Designing a minibinder against an MD-2-related lipid-recognition protein

The starting design is a 77-residue helical minibinder that rests its second and third helices against an exposed loop of the target, an MD-2-related lipid-recognition domain-containing protein from a viral metagenome. All structures and binding outcomes here are computed, and none of these binders has been made or tested.

Target sequence: MNILLILAAYLVDASVTDCSNGASLFKLSSMKFSPDPPVRGQNSTLSLSMNVPSVITGGTAKYSATYNFIPLAPTTEDLCGVVPSGCPIPVGELDTISTYPMDGSLRGSLTFQIEWKDLQDQQLLCVNVKTRL

Starting binder: GRYEITLLQLAEIFAAFVDGMLDPERAKEDVRYFREWVDKNGSDRLATDEFQDGIVIILKINGFSEEAYREEVRRLQ

This is the structural model for those sequences.
């Protein structure tokens, strides 16, 4: 048992979770939201590492948010535009970094979900981020 | 601030500020989405302090004051 890995897991904010329940085709190996807690007026980043088991030719990335109990309209984008390789997404390791502006006026709770699907509507990825600013 | 207003009235208040928000097209989508949510979840229910505070914060991020919120509440009552 590696004590440093256990401490890092406990120190990493539990507010970043895999919401796939094992159903996602891509297998997340790490999720990090930084800074944690977020600092108003600084950008925050979500860093993800995952294994891609088969070539993905396209799909969608859906972003859903609730801000202080107010559910906001989801945004859907072309998956090919949010991954660094574009499409096709090759088999193997995929690392992504996403940046989220944390405006200096933000106060209270923010929950957002990122869901990727392929062209056949198969779930590729599901990540929840819960934070308080 | 807490007022006795319904969720429907809160959605109408949100809608009143859309054209002056930093991204009005995004704001229109958010208002529509919230209004649909309100319609499904009970438009006549009173908006809790949390819902009202959430709207006030969204307005402040978009450059409006809490006074502007209060004025709009008064117009509905």
């Amino acid at each position: 048992m590696n004590i440093l890995l256990i401490l890092a897991a406990y120190l990493v904010d539990a507010s970043v979770t895999d919401c796939s329940n094992g159903a996602s085709l891509f297998k997340l190996s790490s999720m990090k939201f930084s800074p944690d807690p977020p600092v108003r007026g600084q950008n925050s980043t979500l860093s993800l590492s995952m294994n891609v088991p088969s070539v993905i030719t396209g799909g969608t990335a859906k972003y859903s948010a609730t801000y202080n109990f107010i559910p906001l309209a989801p945004t859907t984008e072309d998956l090919c535009g949010v991954v660094p390789s574009g499409c096709p997404i090759p088999v193997g390791e995929l690392d992504t970094i996403s940046t989220y502006p944390m405006d200096g006026s933000l106060r209270g709770s923010l929950t957002f979900q990122i869901e990727w699907k392929d062209l056949q509507d198969q779930q590729l990825l599901c990540v929840n981020v819960k934070t308080r600013l | 601030g807490r007022y006795e207003i319904t969720l429907l009235q809160l959605a109408e208040i949100f809608a009143a500020f859309v054209d002056g928000m930093l991204d009005p097209e995004r704001a229109k989508e958010d208002v529509r989405y919230f209004r649909e949510w309100v319609d499904k979840n009970g438009s006549d229910r009173l908006a809790t302090d949390e819902f009202q505070d959430g709207i006030v914060i969204i307005l402040k991020i978009n450059g409006f004051s809490e006074e502007a919120y209060r004025e709009e509440v008064r117009r509905l009552q």

On binder helix 2, R26 and D30 hydrogen-bond to the backbone of target A73, while Y33, F34 and W37 gather around target P71 and its neighbors. On helix 3, E50 and F51 meet target F69, I55 and I58 meet target I70, and I57, I58 and I61 lie against target Y67. Every change is to the binder, and each mutant is built on and compared with the baseline, the best design so far.

1. What does D30T/I55V do to the starting design? Predicted binding is greatly reduced, and the mutant has no reliable docked position. Threonine may be too short to repeat D30's hydrogen bond to target A73, and valine offers target I70 less surface than I55 does. Either could be responsible.

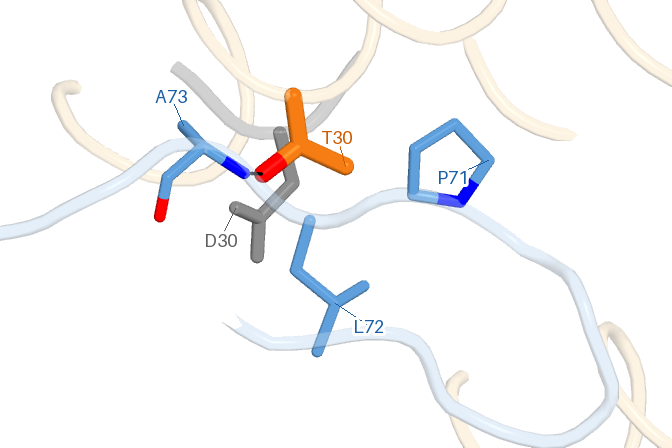
D30T near target P71, L72 and A73, with the old side chain gray, the new one orange and target residues blue. These views use one predicted model apiece and draw its polar contacts as dashes; the description keeps to bonds found in a majority of the models.

2. How does F51M/I55D fare? It sharply reduces predicted binding, leaving the binder's placement uncertain. Methionine removes the ring that lies against target F69, and aspartate brings a charge to the hydrophobic contact with target I70, where shedding water would probably be costly.

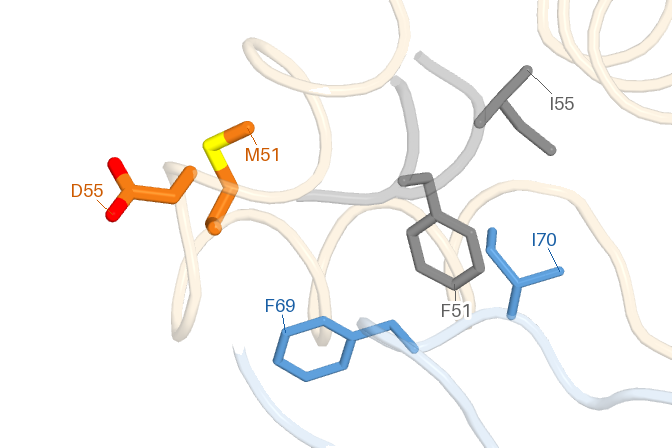
F51M/I55D laid onto the earlier pose, beside target F69 and I70.

3. What follows from G54D/I58R/I61L? Predicted binding is much reduced, with no dependable model of the complex. G54 only grazes target N68 and I70, so aspartate may crowd them. Arginine puts a charge where I58 covers target Y67 and I70, and leucine reshapes the neighboring contact at 61.

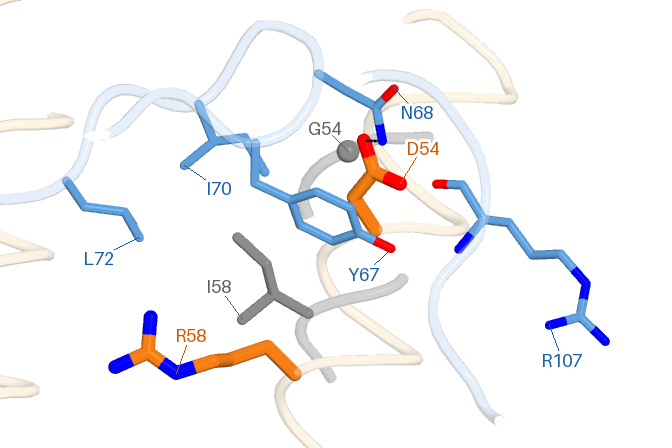
G54D and I58R with target Y67, N68, I70, L72 and R107.

4. What is the effect of D30L/I57Q? Predicted binding is strongly reduced, and no convincing pose emerges. A leucine side chain cannot form D30's hydrogen bond to target A73. Glutamine also replaces I57's hydrophobic packing on target Y67 and R107, so the causes cannot be separated.

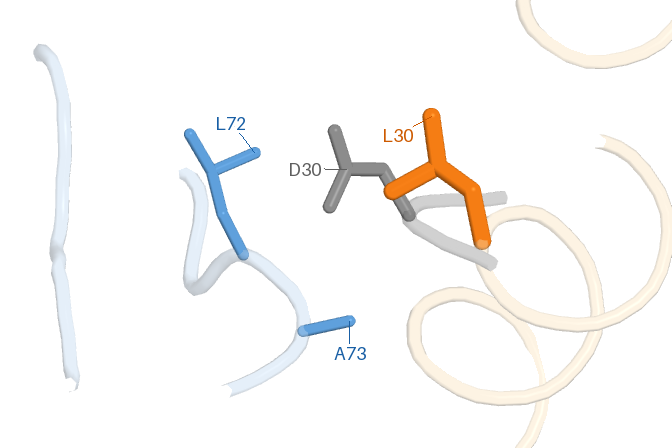
D30L laid onto the earlier pose, next to target L72 and A73.

5. How does R26M/E50L compare? Predicted binding is heavily reduced, and the docking becomes unreliable. Methionine lacks the group with which R26 hydrogen-bonds to target A73. Leucine might seem a good partner for target F69, which E50 touches, but any benefit is hidden in this pairing.

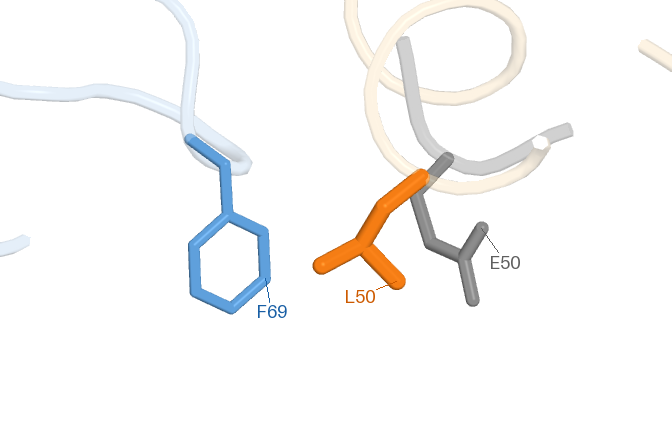
E50L beside target F69.

6. What happens with F14W/L46R? Predicted binding is improved, and this mutant becomes the baseline. On helix 1, F14 only brushes target I70, whereas the larger tryptophan packs against it. Binder E29 also gains contact with target A73, and I61 with target D103. Position 46, in a loop, has no lasting target contact before or after, making W14 the likelier contributor, though it is not tested alone.

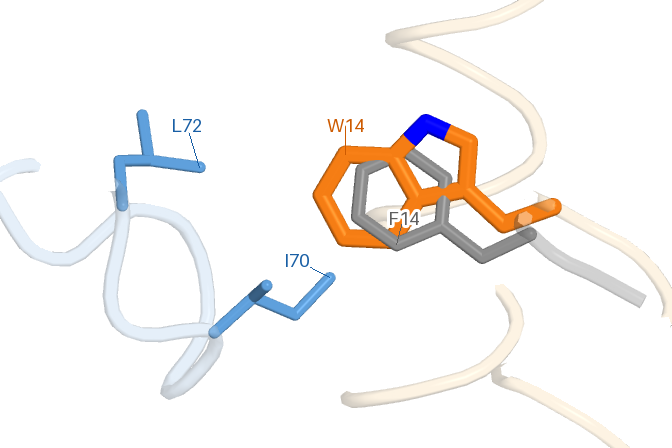
F14W with target I70 and L72.

7. Where does D30Y/E50W/I61M lead? To greatly reduced predicted binding and no trustworthy pose. Bulky rings replace the acidic side chains at target A73 and F69, plausibly crowding the loop and breaking D30's hydrogen bond. Methionine also alters the contact with target D103.

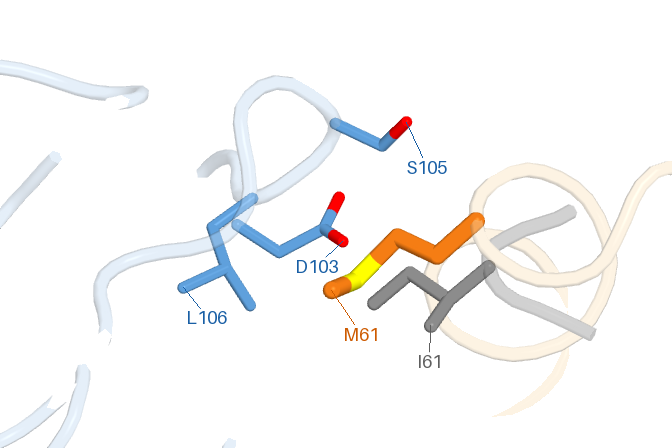
I61M laid onto the earlier pose, near target D103, S105 and L106.

8. What does I58V do on its own? Predicted binding is reduced by a wide margin. Valine still packs on target Y67, but binder I61 loses target D103. The contacts only partly explain so large an effect. Removing one methyl group may loosen the seating of this end of helix 3.

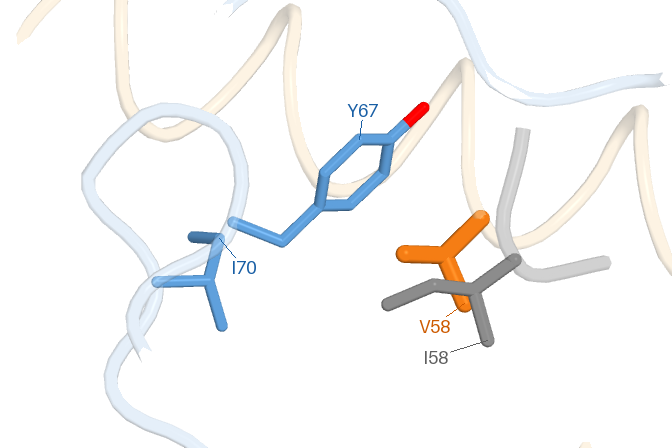
I58V with target Y67 and I70.

9. And I57L on its own? It improves predicted binding and is carried forward. Isoleucine packs on target Y67 and R107, whereas leucine meets target N68. Binder I58 regains target I70, and I61 moves from target D103 to Y67. Since the side chains are equal in size, the gain probably comes from shape, with the different branching letting helix 3 settle better.

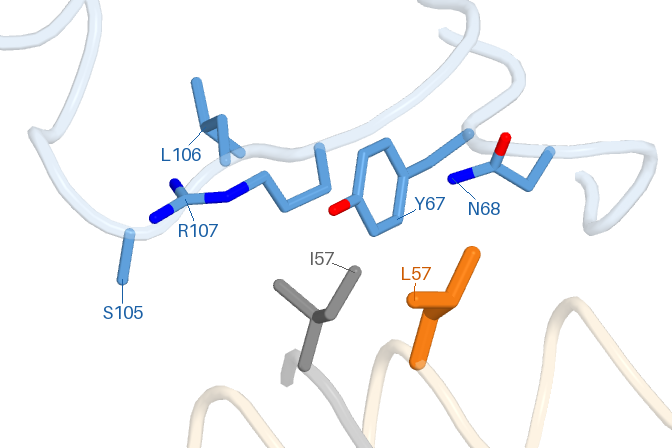
I57L among target Y67, N68, S105, L106 and R107.

10. What comes of V38A/F51Q/L57T? Predicted binding is improved, and all three changes enter the baseline. F51 only packs, by now on target I70, while glutamine packs on F69 and I70 and hydrogen-bonds to the F69 backbone. T57 trades target N68 for Y67 and S105, and position 38 stays off the interface. Binder E50 gains a backbone hydrogen bond to target N68, W14 reaches L72, and I61 returns from Y67 to D103, though I58 loses I70. The new hydrogen bonds plausibly help, but no single change can be credited.

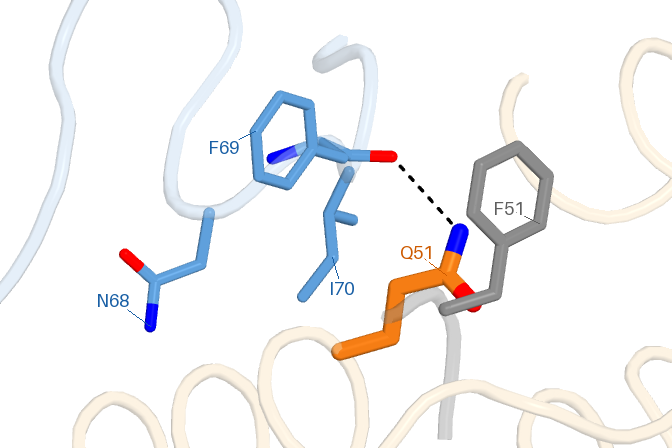
F51Q beside target N68, F69 and I70.

11. How does D30N/Q51F perform? Predicted binding is sharply reduced. Asparagine keeps D30's contact with target L72 and its hydrogen bond to A73, but lacks the charge. Phenylalanine packs on target F69 and I70 yet cannot form Q51's hydrogen bond, and binder E50's bond to target N68 goes too. Those losses may matter, although the missing charge could as well.

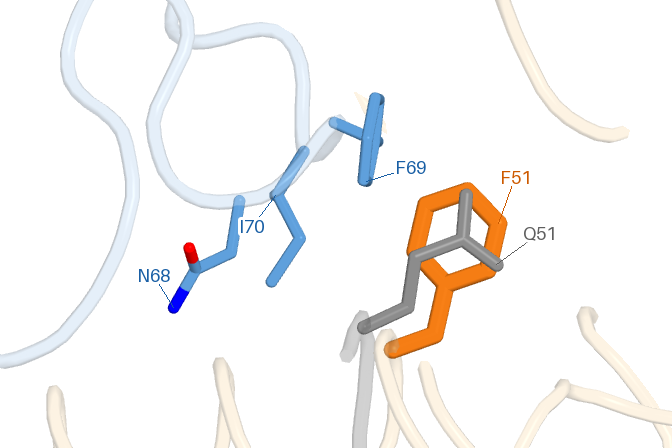
Q51F beside target N68, F69 and I70.

12. What about K40R/S43A/L76V? Predicted binding is essentially unchanged, so the baseline stays. These positions, in helix 2, a loop and helix 4, make no sustained target contact before or after, which probably explains why such mild changes are tolerated.

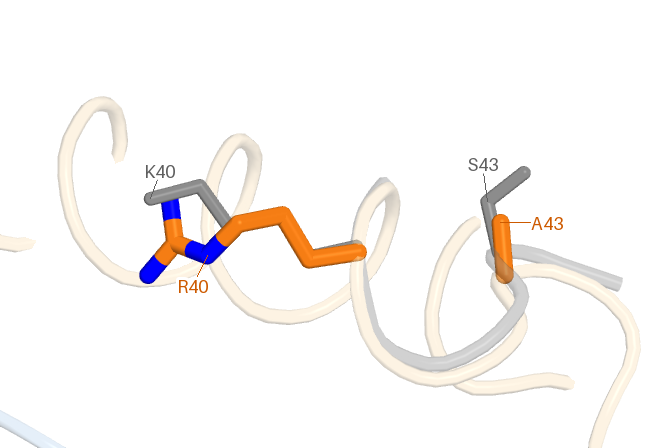
K40R and S43A, with no target residue near enough to be drawn.

13. What is the result of E50D/I58L/I61T? Predicted binding is reduced. The shorter D50 still touches target F69, but the backbone hydrogen bond to N68 is gone. L58 keeps the contact with target Y67, while T61 gives up D103 and only skims S105. Helix 3 appears less well held at both ends.

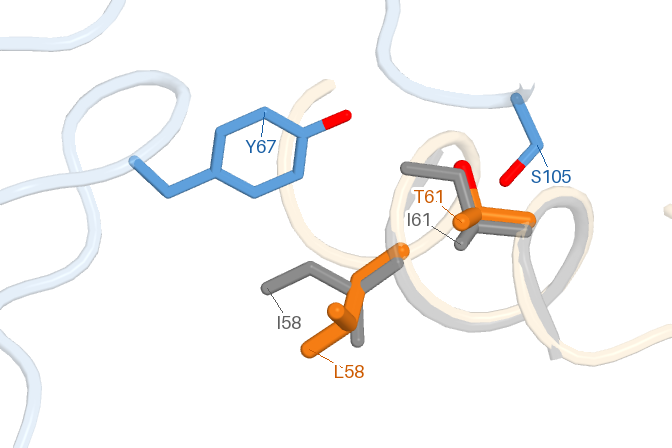
I61T and I58L near target Y67 and S105, with the old binder laid onto the new pose.

14. What does I58L/I61A do? It reduces predicted binding. L58 still meets target Y67, but alanine loses D103 and scarcely reaches S105, and binder T57 slips off Y67. This suggests that position 61 needs some bulk, though I58L, shared with the previous mutant, could account for both results.

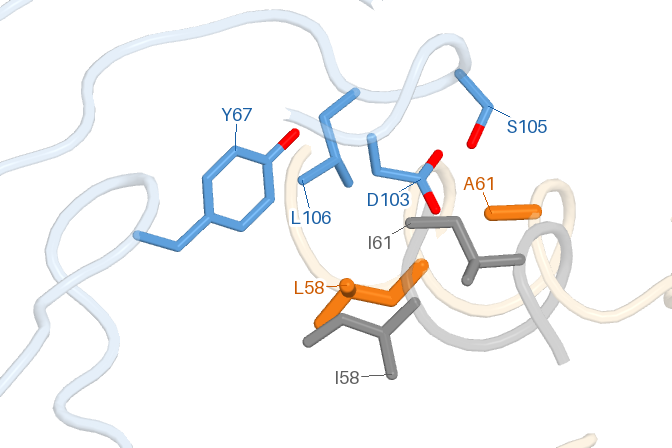
I61A and I58L with target Y67, D103, S105 and L106.

15. How does E29W/F34L/I55L turn out? Predicted binding is greatly reduced. W29 touches target A73 as E29 does, but L34 keeps only P71 and loses I70, and L55 hardly reaches I70. Binder W14 and D30 also lose target L72, and E50 its bond to N68. Thinner packing around I70 may loosen the hold on the whole loop.

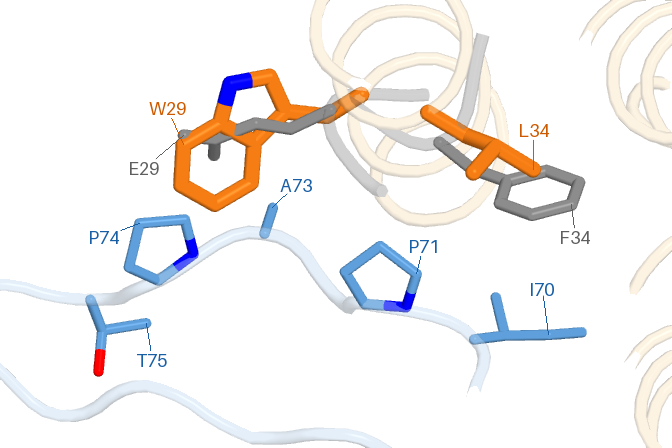
F34L and E29W along target I70, P71, A73, P74 and T75.

16. What happens with Y33F/F34L/Q51F? Predicted binding is much reduced, and the binder finds no secure placement. Y33, which spans target P71 to P74, loses its hydroxyl, position 34 loses the ring against I70 and P71, and position 51 loses the amide that bonds to F69. Their separate effects are unknown.

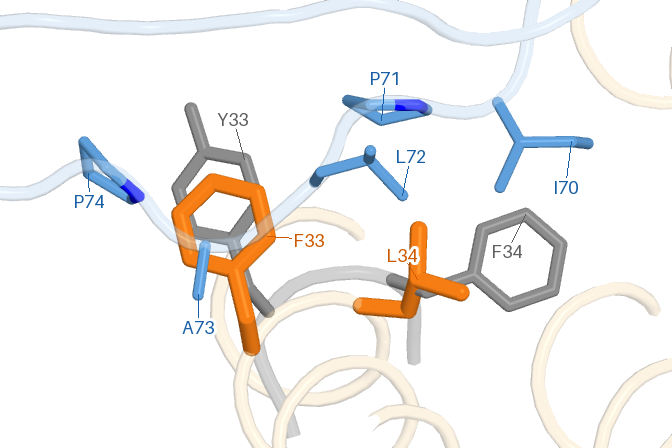
Y33F and F34L along target I70 to P74.

17. What does the exchange E29D/D30E produce? A large reduction in predicted binding, despite the preserved charges. D29 falls almost out of reach of target A73, while E30 keeps the hydrogen bond and packs on L72 and A73. Farther off, binder W14 loses target L72, and E50 and Q51 lose their hydrogen bonds. The longer side chain at 30 may shift the binder along the loop.

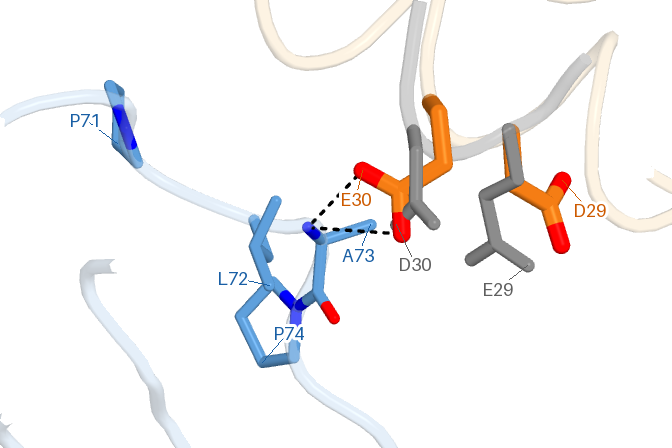
D30E and E29D beside target P71, L72, A73 and P74.

18. How does W14M/R26M/I55G do? Predicted binding is strongly reduced, with no credible pose. The changes remove W14's ring from target I70 and L72, R26's hydrogen bond from A73, and I55's side chain from I70. Glycine may also destabilize helix 3.

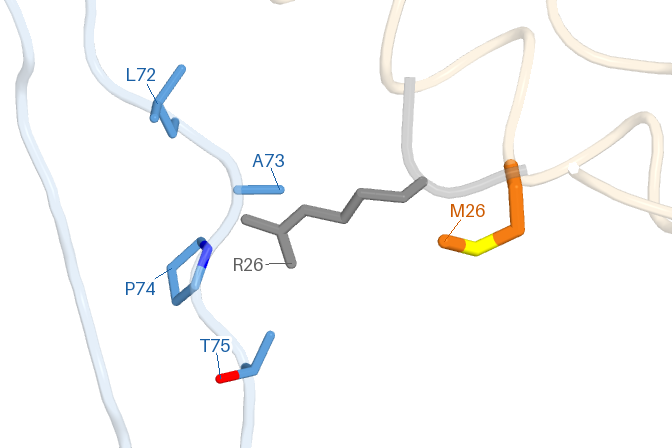
R26M laid onto the earlier pose, near target L72, A73, P74 and T75.

The best design overall is mutant 10, which carries F14W/V38A/L46R/F51Q/I57T. Its interface is modelled with confidence, and its predicted binding is greatly improved over the start.

Final binder: GRYEITLLQLAEIWAAFVDGMLDPERAKEDVRYFREWADKNGSDRRATDEQQDGIVTILKINGFSEEAYREEVRRLQ

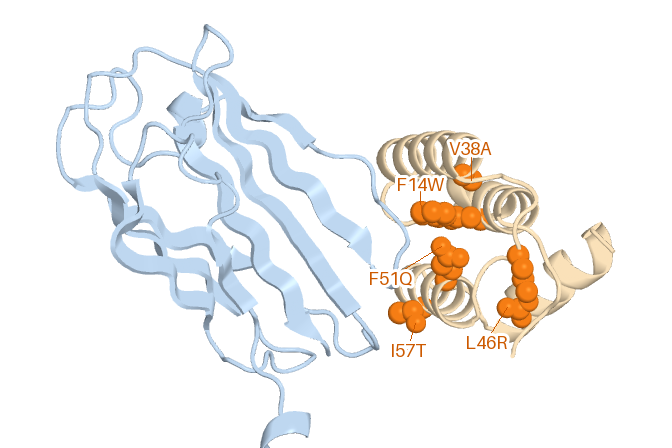
The final complex, with the target pale blue, the binder pale orange and side chains that differ from the start as orange spheres.

The predictions favor a binder that covers the hydrophobic side chains of the target's N68 to P74 loop while hydrogen-bonding to its backbone. Aromatic residues at binder positions 14, 33, 34 and 37, with isoleucine at 55, enclose target I70, P71 and L72. Binder R26 and D30 hold the backbone of target A73, with E29 alongside, while E50 and Q51 hold those of N68 and F69. Near target Y67 and D103, isoleucine is favored at binder positions 58 and 61. Position 57 is more accommodating, with leucine and then threonine appearing in designs with improved predicted binding.

The predictions argue against shortening I58, putting charges on the hydrophobic contacts at 55 and 58, and removing the polar groups that bond to the loop. Even close substitutes for D30 appear only in mutants with much reduced predicted binding. Apart from I58V, these warnings rest on combined changes, so they are less certain for any one position.